# Editing a minibinder against ribonuclease VapC

The target was ribonuclease VapC from Tetrasphaera.

Target sequence: MSWFIDSTIPIYAMRAESAWRPRCRAFLARAAAENRPLHCSVEALQEVLFHRLRRTSREQALAEVVALEASVVAHDFSLDVWRSARQLAAGGDLRGRDAIHAATALALGFTEIVSIDADFDGAPGLRRVNP

Starting minibinder: MSKKKKVQKEVKEFLKEVKKSPEKVLKKKKKKKGKGDDESDYTKKALIKLLKFLDELDKMMEEVDKEKD

All structures and outcomes below were computed by a predictive model, and none was tested by experiment.

## The binder's second helix and the target's Arg25

The first mutant carried L54E. In the starting design, Leu54 of the binder's second helix lay against the target's Met14 and Arg25. The edit was predicted to destabilize the complex severely, and the model could no longer place the binder reliably. Although glutamate can pair with arginine, this position probably needed a nonpolar side chain to cover the methionine and the arginine's hydrocarbon stem.

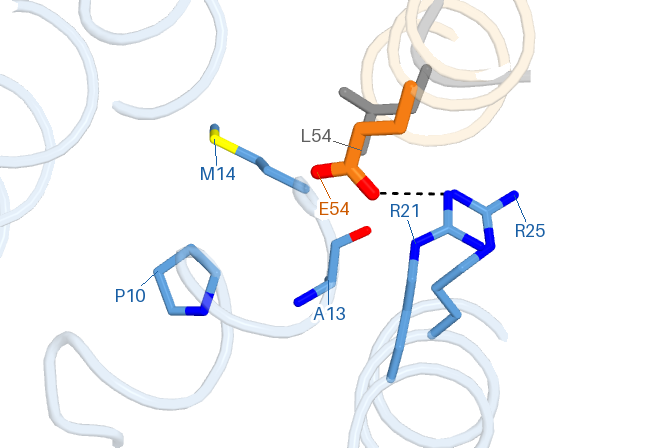
L54E near the target's Met14, Arg21 and Arg25, with the old side chain in gray, the new one in orange and target residues in blue. Throughout, dashed lines are the polar contacts of just the one model drawn; the text follows the consensus of the predictions, so the two can differ.

V11L+L51A changed both binder helices. Val11, in the first, touched the target's Glu59 and Gln60, while Leu51 rested on the target's Arg25, Leu28 and Ala29. This mutant was expected to be a much weaker binder, and it had no dependable docked structure. Alanine may have left a hollow over the target's Leu28, but the two edits were not separated.

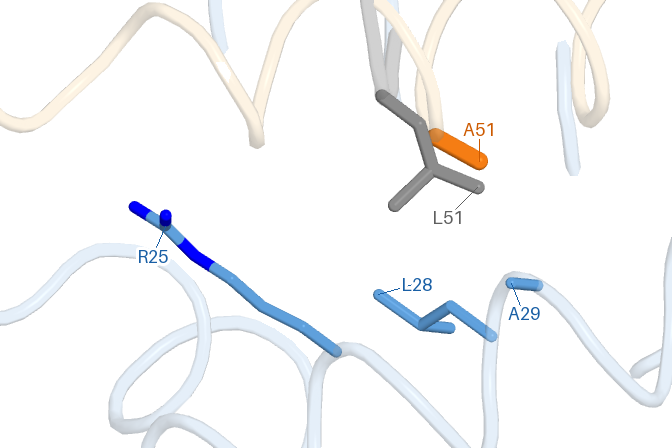
L51A beside the target's Arg25, Leu28 and Ala29.

L54Y put an aromatic ring in place of the leucine that met the target's Met14 and Arg25. Weaker binding was predicted, with the binder's position left uncertain. The loss was smaller than with glutamate, but the rigid ring and its hydroxyl apparently fitted less well than leucine.

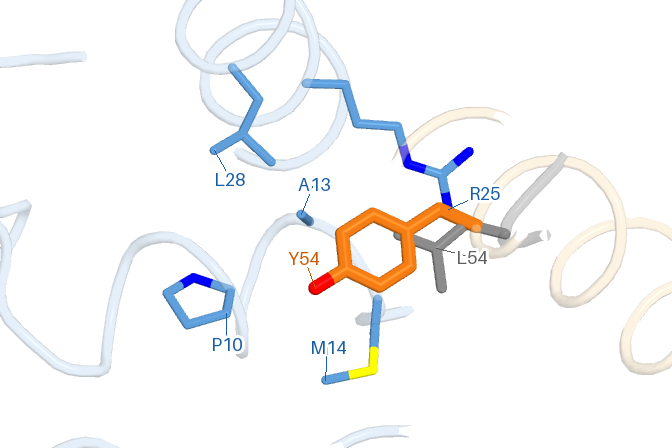
L54Y with the target's Ala13, Met14, Arg25 and Leu28.

In A46G+L57H, the binder's Ala46 had sat against the target's Ala70 and Ser71, with a backbone hydrogen bond to the serine, and Leu57 had touched the target's Gln60. The pair was predicted to be very damaging, and no trustworthy complex emerged. Glycine tends to loosen a helix and histidine is more polar than leucine, so either could have contributed.

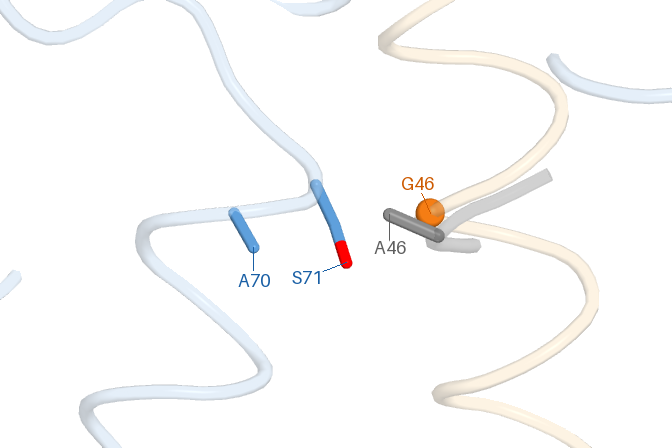
A46G next to the target's Ala70 and Ser71.

## Contacts with the target's Asn35, Ala63 and Ser71

F14L+T43A shrank two binder residues: Phe14, which contacted the target's Ala67, and Thr43, which contacted its Ser71. The mutant was predicted to bind more weakly than the starting design. Leu14 made no lasting contact, and Ala43 now met the target's Pro37. The binder's Ser40 also reached Pro37, losing its hydrogen bond to the target's Asn35. Losing the ring's contact may have mattered, though neither edit was tried alone.

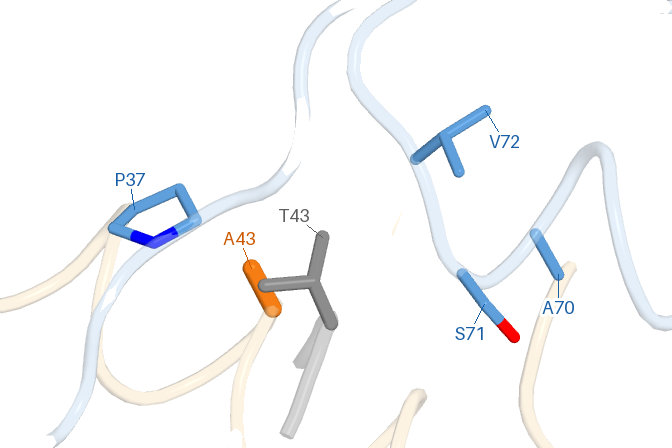
T43A among the target's Pro37, Ala70, Ser71 and Val72.

S40E+L54F replaced the serine that hydrogen-bonded to the target's Asn35 and the leucine over its Met14 and Arg25. The prediction was a strongly destabilized complex, without a reliable binding geometry. Phenylalanine could have been too bulky, in keeping with the tyrosine result, but the loss of the serine's hydrogen bond was an alternative explanation.

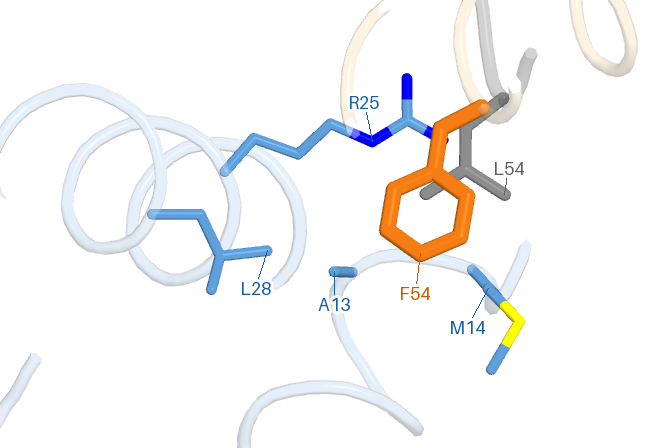
L54F near the target's Ala13, Met14, Arg25 and Leu28.

Next came D41H+F53N. The binder's Asp41 only grazed the target's Asn35, whereas Phe53 lay on the target's Ala63. Far weaker binding was predicted, and the model did not settle on a placement. Trading a broad nonpolar ring for a small polar amide seemed the likelier cause, since Asp41 had made so little contact.

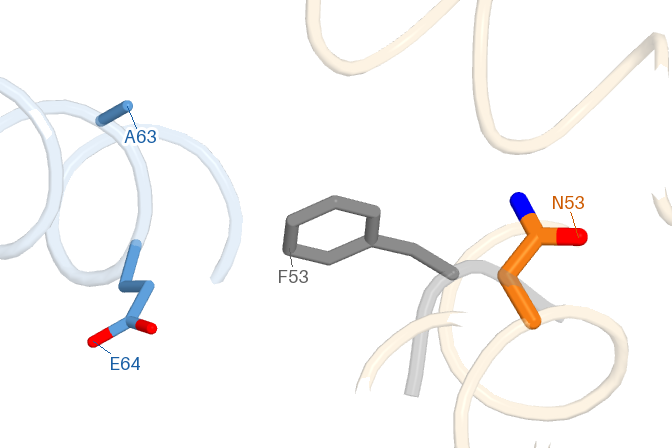
F53N by the target's Ala63 and Glu64.

L47F enlarged a binder residue nestled among the target's Leu28, Ala32 and Ser71. This edit alone was predicted to be highly damaging. No convincing complex was obtained, which suggested that a space suited to leucine could not take a phenyl ring.

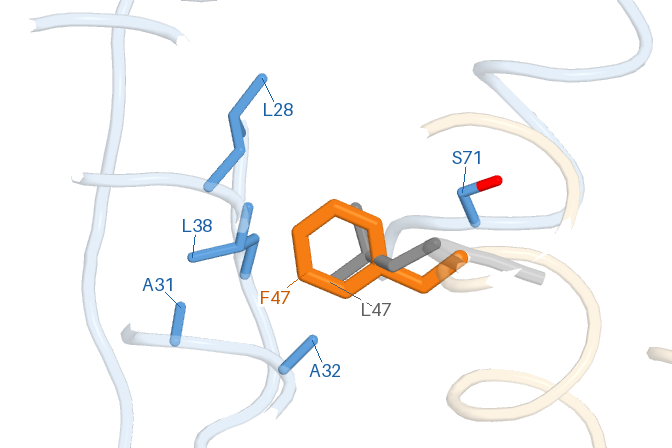
L47F surrounded by the target's Leu28, Ala31, Ala32, Leu38 and Ser71.

## The binder's first helix and the target's Glu59 to Ala70

L15F made the same substitution in the first helix, where Leu15 touched the target's Ala63 and Val66. The mutant was predicted to bind more tightly and became the best design so far. Phe15 covered the target's Ala63 and Ala67. The binder's Val18 and Lys19 also reached Ala63, and Lys19 hydrogen-bonded to the target's Gln60. Meanwhile, the binder's Val11 left the target's Glu59 and Gln60, and Leu50 left its Ala67. The small alanines probably offered room for a ring, with the helix resettling around it.

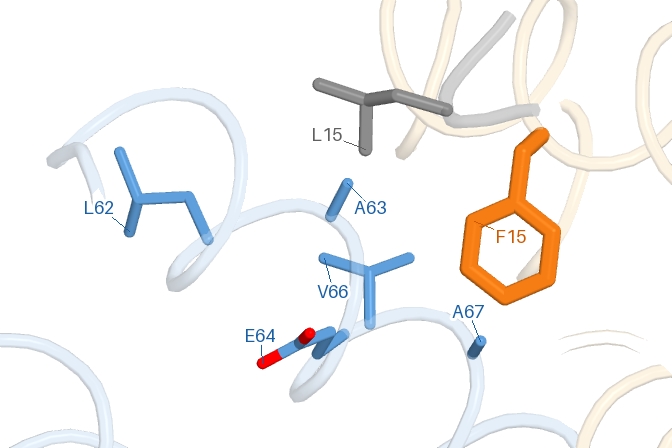
L15F against the target's Ala63, Val66 and Ala67.

Q8E+S40E added two acids to the L15F design. The binder's Gln8 had no consistent partner, and Ser40 now just brushed the target's Asn35 and Pro37. The edits were predicted to be tolerated, with essentially no change, and were not kept. Glu8 stayed clear of the target, Glu40 leaned on Pro37, and the binder's Phe15 lost touch with the target's Ala63. Both edited sites were peripheral, which may explain the indifference.

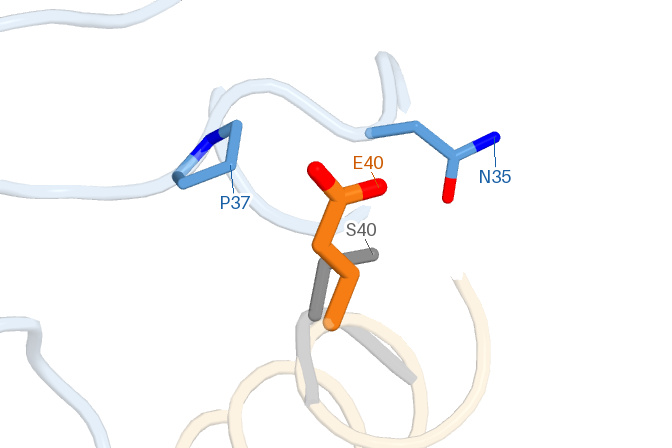
S40E beside the target's Asn35 and Pro37.

L26I swapped isomers at a binder position that, in the best design so far, contacted the target's Val66, Glu69 and Ala70. A much weaker binder was expected from this edit, and the docking became unreliable. Isoleucine branches closer to the backbone and favors helices less, so leucine's shape and reach probably mattered as well as its hydrophobicity.

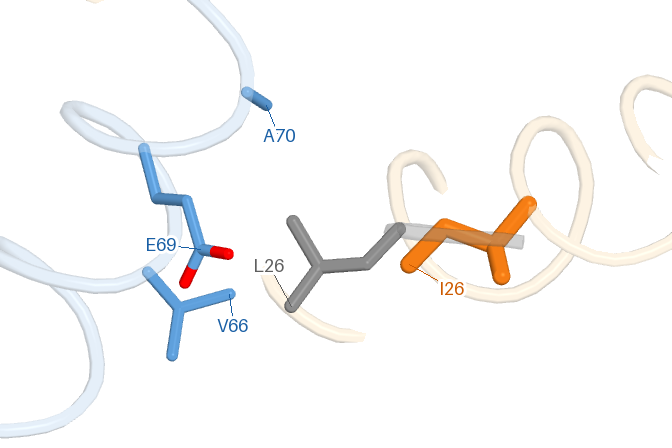
L26I, overlaid on the earlier design's pose, with the target's Val66, Glu69 and Ala70.

V18I+K19G altered adjacent binder residues. Val18 had touched the target's Ala63 and Val66, and Lys19 had lain along its Glu59 and Ala63 while hydrogen-bonding to Gln60. Together the edits were predicted to destabilize the complex. Neither new residue held a contact. The binder's Phe15 gained the target's Val66 and Phe53 gained its Ala63 and Glu64, but the binder's Lys29 lost its contact with the target's Ala70 and its hydrogen bonds to the backbone of Glu69 and Val72. Glycine may have loosened the helix as well as removing the lysine's contacts, though isoleucine's share was unknown.

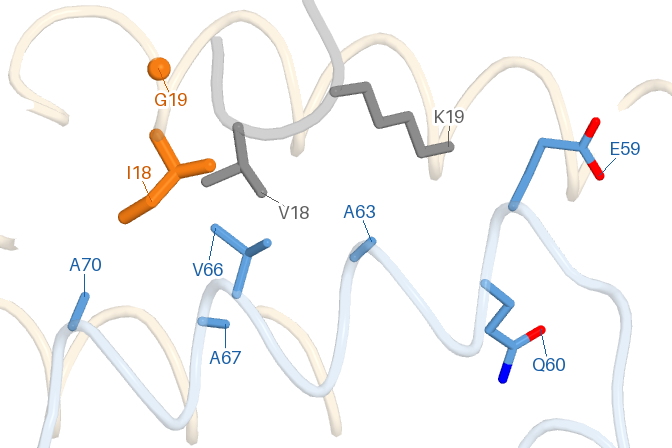
V18I and K19G facing the target's Glu59, Gln60, Ala63 and Val66.

F14Y+L26E added a hydroxyl to the binder ring on the target's Ala67 and charged the position over its Val66, Glu69 and Ala70. This mutant was predicted to bind more weakly. Tyr14 kept the Ala67 contact, but Glu26 was off the target. The binder's Val11 and Lys12 picked up the target's Glu59, and Val11 also its Gln60, while the binder's Val18 and Lys19 lost the target's Ala63 and Lys19 lost its hydrogen bond to Gln60. An acid plausibly suited neither the nonpolar patch nor the nearby Glu69.

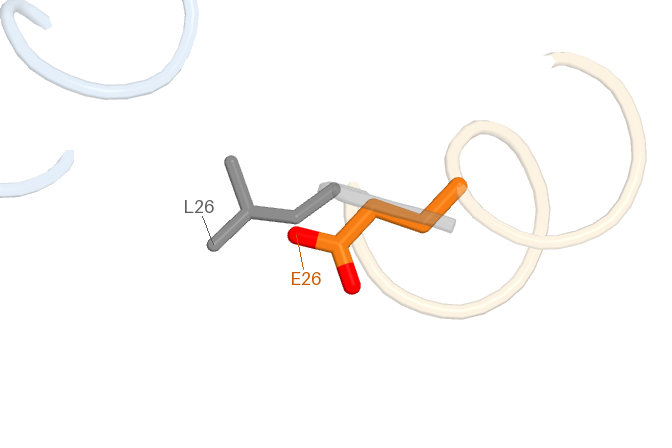
L26E, with the old binder overlaid on the new pose and no target residue near enough to draw.

L26I+T43S again changed the leucine on the target's Val66, Glu69 and Ala70, and also trimmed the binder's Thr43, which touched the target's Ser71. The combination was predicted to be severely damaging and gave no credible bound arrangement. L26I had done the same alone, so little could be learned about serine.

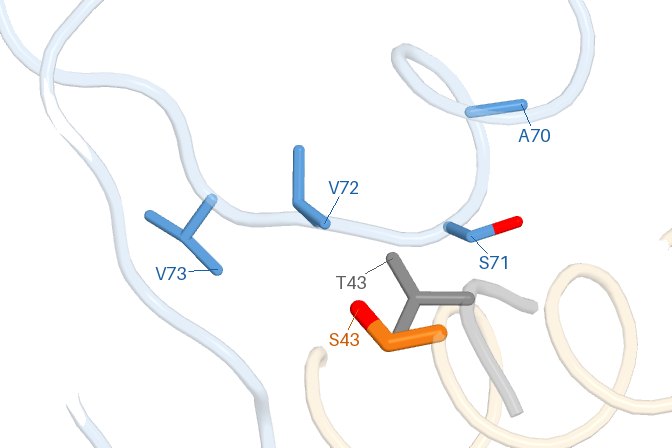
T43S near the target's Ala70, Ser71, Val72 and Val73.

## Around the target's Leu68, Ser71 and Pro37

In P22A+L50M, the binder's Pro22 had contacted the target's Val66, and Leu50 had contacted its Leu68. The mutant was expected to be a far stronger binder than the L15F design and replaced it as the best design so far. Ala22 touched the target's Val66 and Ala67, and Met50 spanned its Ala67, Leu68 and Ser71. The binder's Phe15 gained the target's Glu59 and Gln60, and Val25 gained its Ala70. Lost were the contacts of the binder's Val18 with Val66 and Lys29 with Ala70, and the hydrogen bond from its Lys19 to Gln60. Removing proline may have regularized the first helix, and flexible methionine may have followed the surface better, but the credit could not be divided.

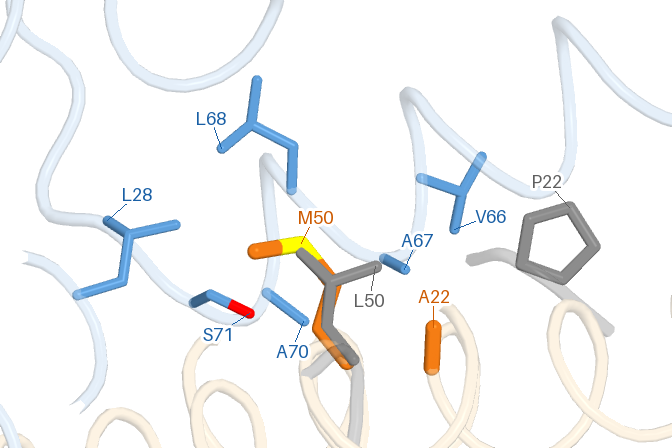
L50M and P22A with the target's Val66, Ala67, Leu68 and Ser71.

S40E+T43A combined two edits previously seen with other partners. The binder's Ser40 made only glancing contact with the target's Pro37, and Thr43 sat on its Ser71 and Val72. The pair was predicted to stabilize the complex and was carried forward. Glu40 lay against the target's Pro37 and His39, hydrogen-bonding to the histidine, while Ala43 kept both of threonine's partners. The binder's Lys44 reached the target's Arg36 and Pro37, and Lys29 regained its Ala70. The binder's Ala22 lost the target's Ala67, and Leu47 lost a backbone hydrogen bond to Ser71. A smaller residue at 43 perhaps let the helix approach closely enough for glutamate to reach His39, which would fit S40E having brought no gain alongside Thr43.

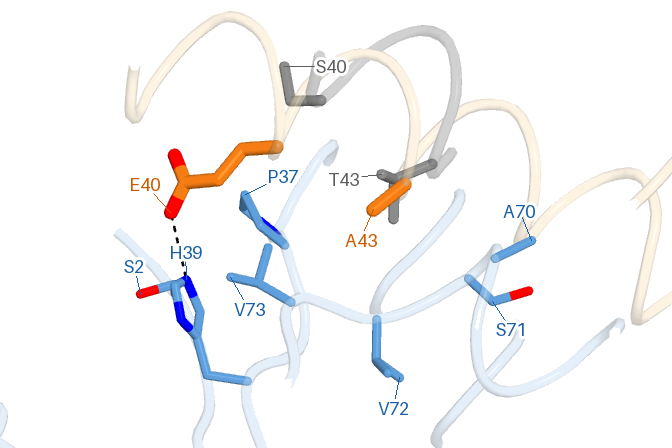
T43A and S40E near the target's Pro37, His39, Ser71 and Val72.

A43V then enlarged the binder's new alanine, which rested on the target's Ser71 and Val72. The mutant was expected to be a weaker binder. Val43 added the target's Val73, the binder's Leu47 recovered its hydrogen bond to Ser71, and Leu54 touched the target's Ala13. The binder's Lys19 moved from the target's Ala63 to Val66. However, the binder's Glu40 no longer lay against the target's His39, nor Lys44 against its Arg36. Branched like threonine, valine may have held this end of the helix away despite adding a contact of its own.

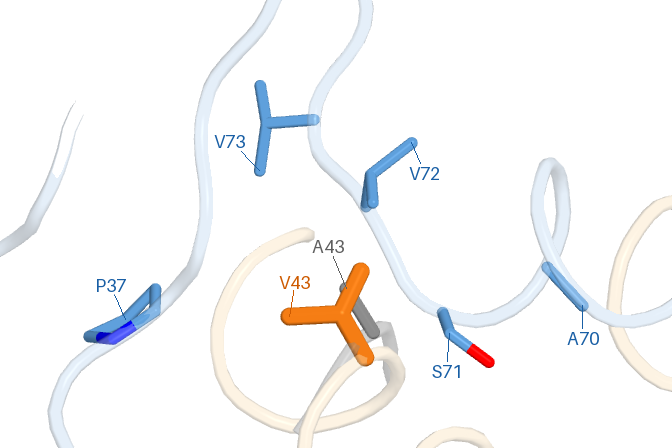
A43V among the target's Pro37, Ser71, Val72 and Val73.

## The resulting complex

The best design overall was L15F+P22A+S40E+T43A+L50M. It was predicted to bind far more tightly than the starting design, with a confidently modelled interface.

Final sequence: MSKKKKVQKEVKEFFKEVKKSAEKVLKKKKKKKGKGDDEEDYAKKALIKMLKFLDELDKMMEEVDKEKD

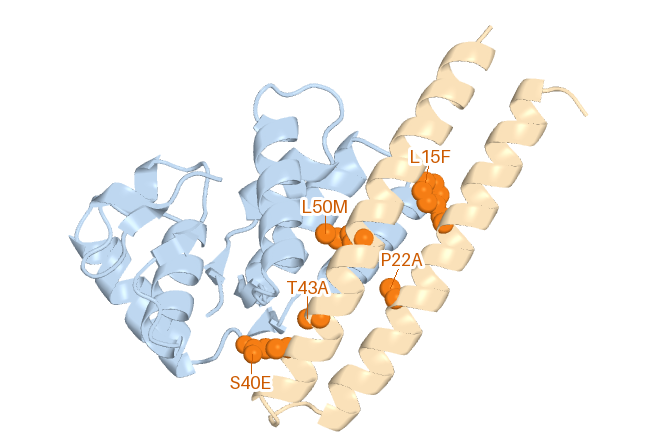
The whole final complex, with the target in pale blue, the binder in pale orange and side chains that differ from the start as orange spheres.

## What VapC wants from a binder

The predictions favored two helices covering a largely nonpolar surface with closely fitted side chains. On the binder's first helix, they favored phenylalanine at 15 over the target's Ala63 and leucine at 26 on its Glu69 and Ala70. On the second, they favored leucine at 47 by the target's Leu28 and Ala32, and leucine at 54 against its Arg25. Alanine at 22 and methionine at 50 were favored as a pair, as were glutamate at 40 and alanine at 43. The binder's Ala46, Leu51, Phe53 and Leu57 also lined the interface, but were only changed alongside other residues.

Polar contacts bordered this core in the model. The binder's Asp55 and Asp58 formed salt bridges with the target's Arg25, Asp58 also with its Arg21, and the binder's Lys33 with the target's Asp76. The binder's Lys29 hydrogen-bonded to the target's backbone at Glu69, Ala70 and Val72. None of these binder residues was edited, so their importance remained untested.

The predictions argued against a ring at binder position 47, glutamate or tyrosine at 54, isoleucine at 26 and valine at 43. With less certainty, because the edits came in pairs, they disfavored glycine in either helix, alanine at 51, phenylalanine at 54, and polar replacements at 26, 53 and 57. Extra bulk was favored over the target's small, exposed alanines near position 15, but not in sites that already appeared snug.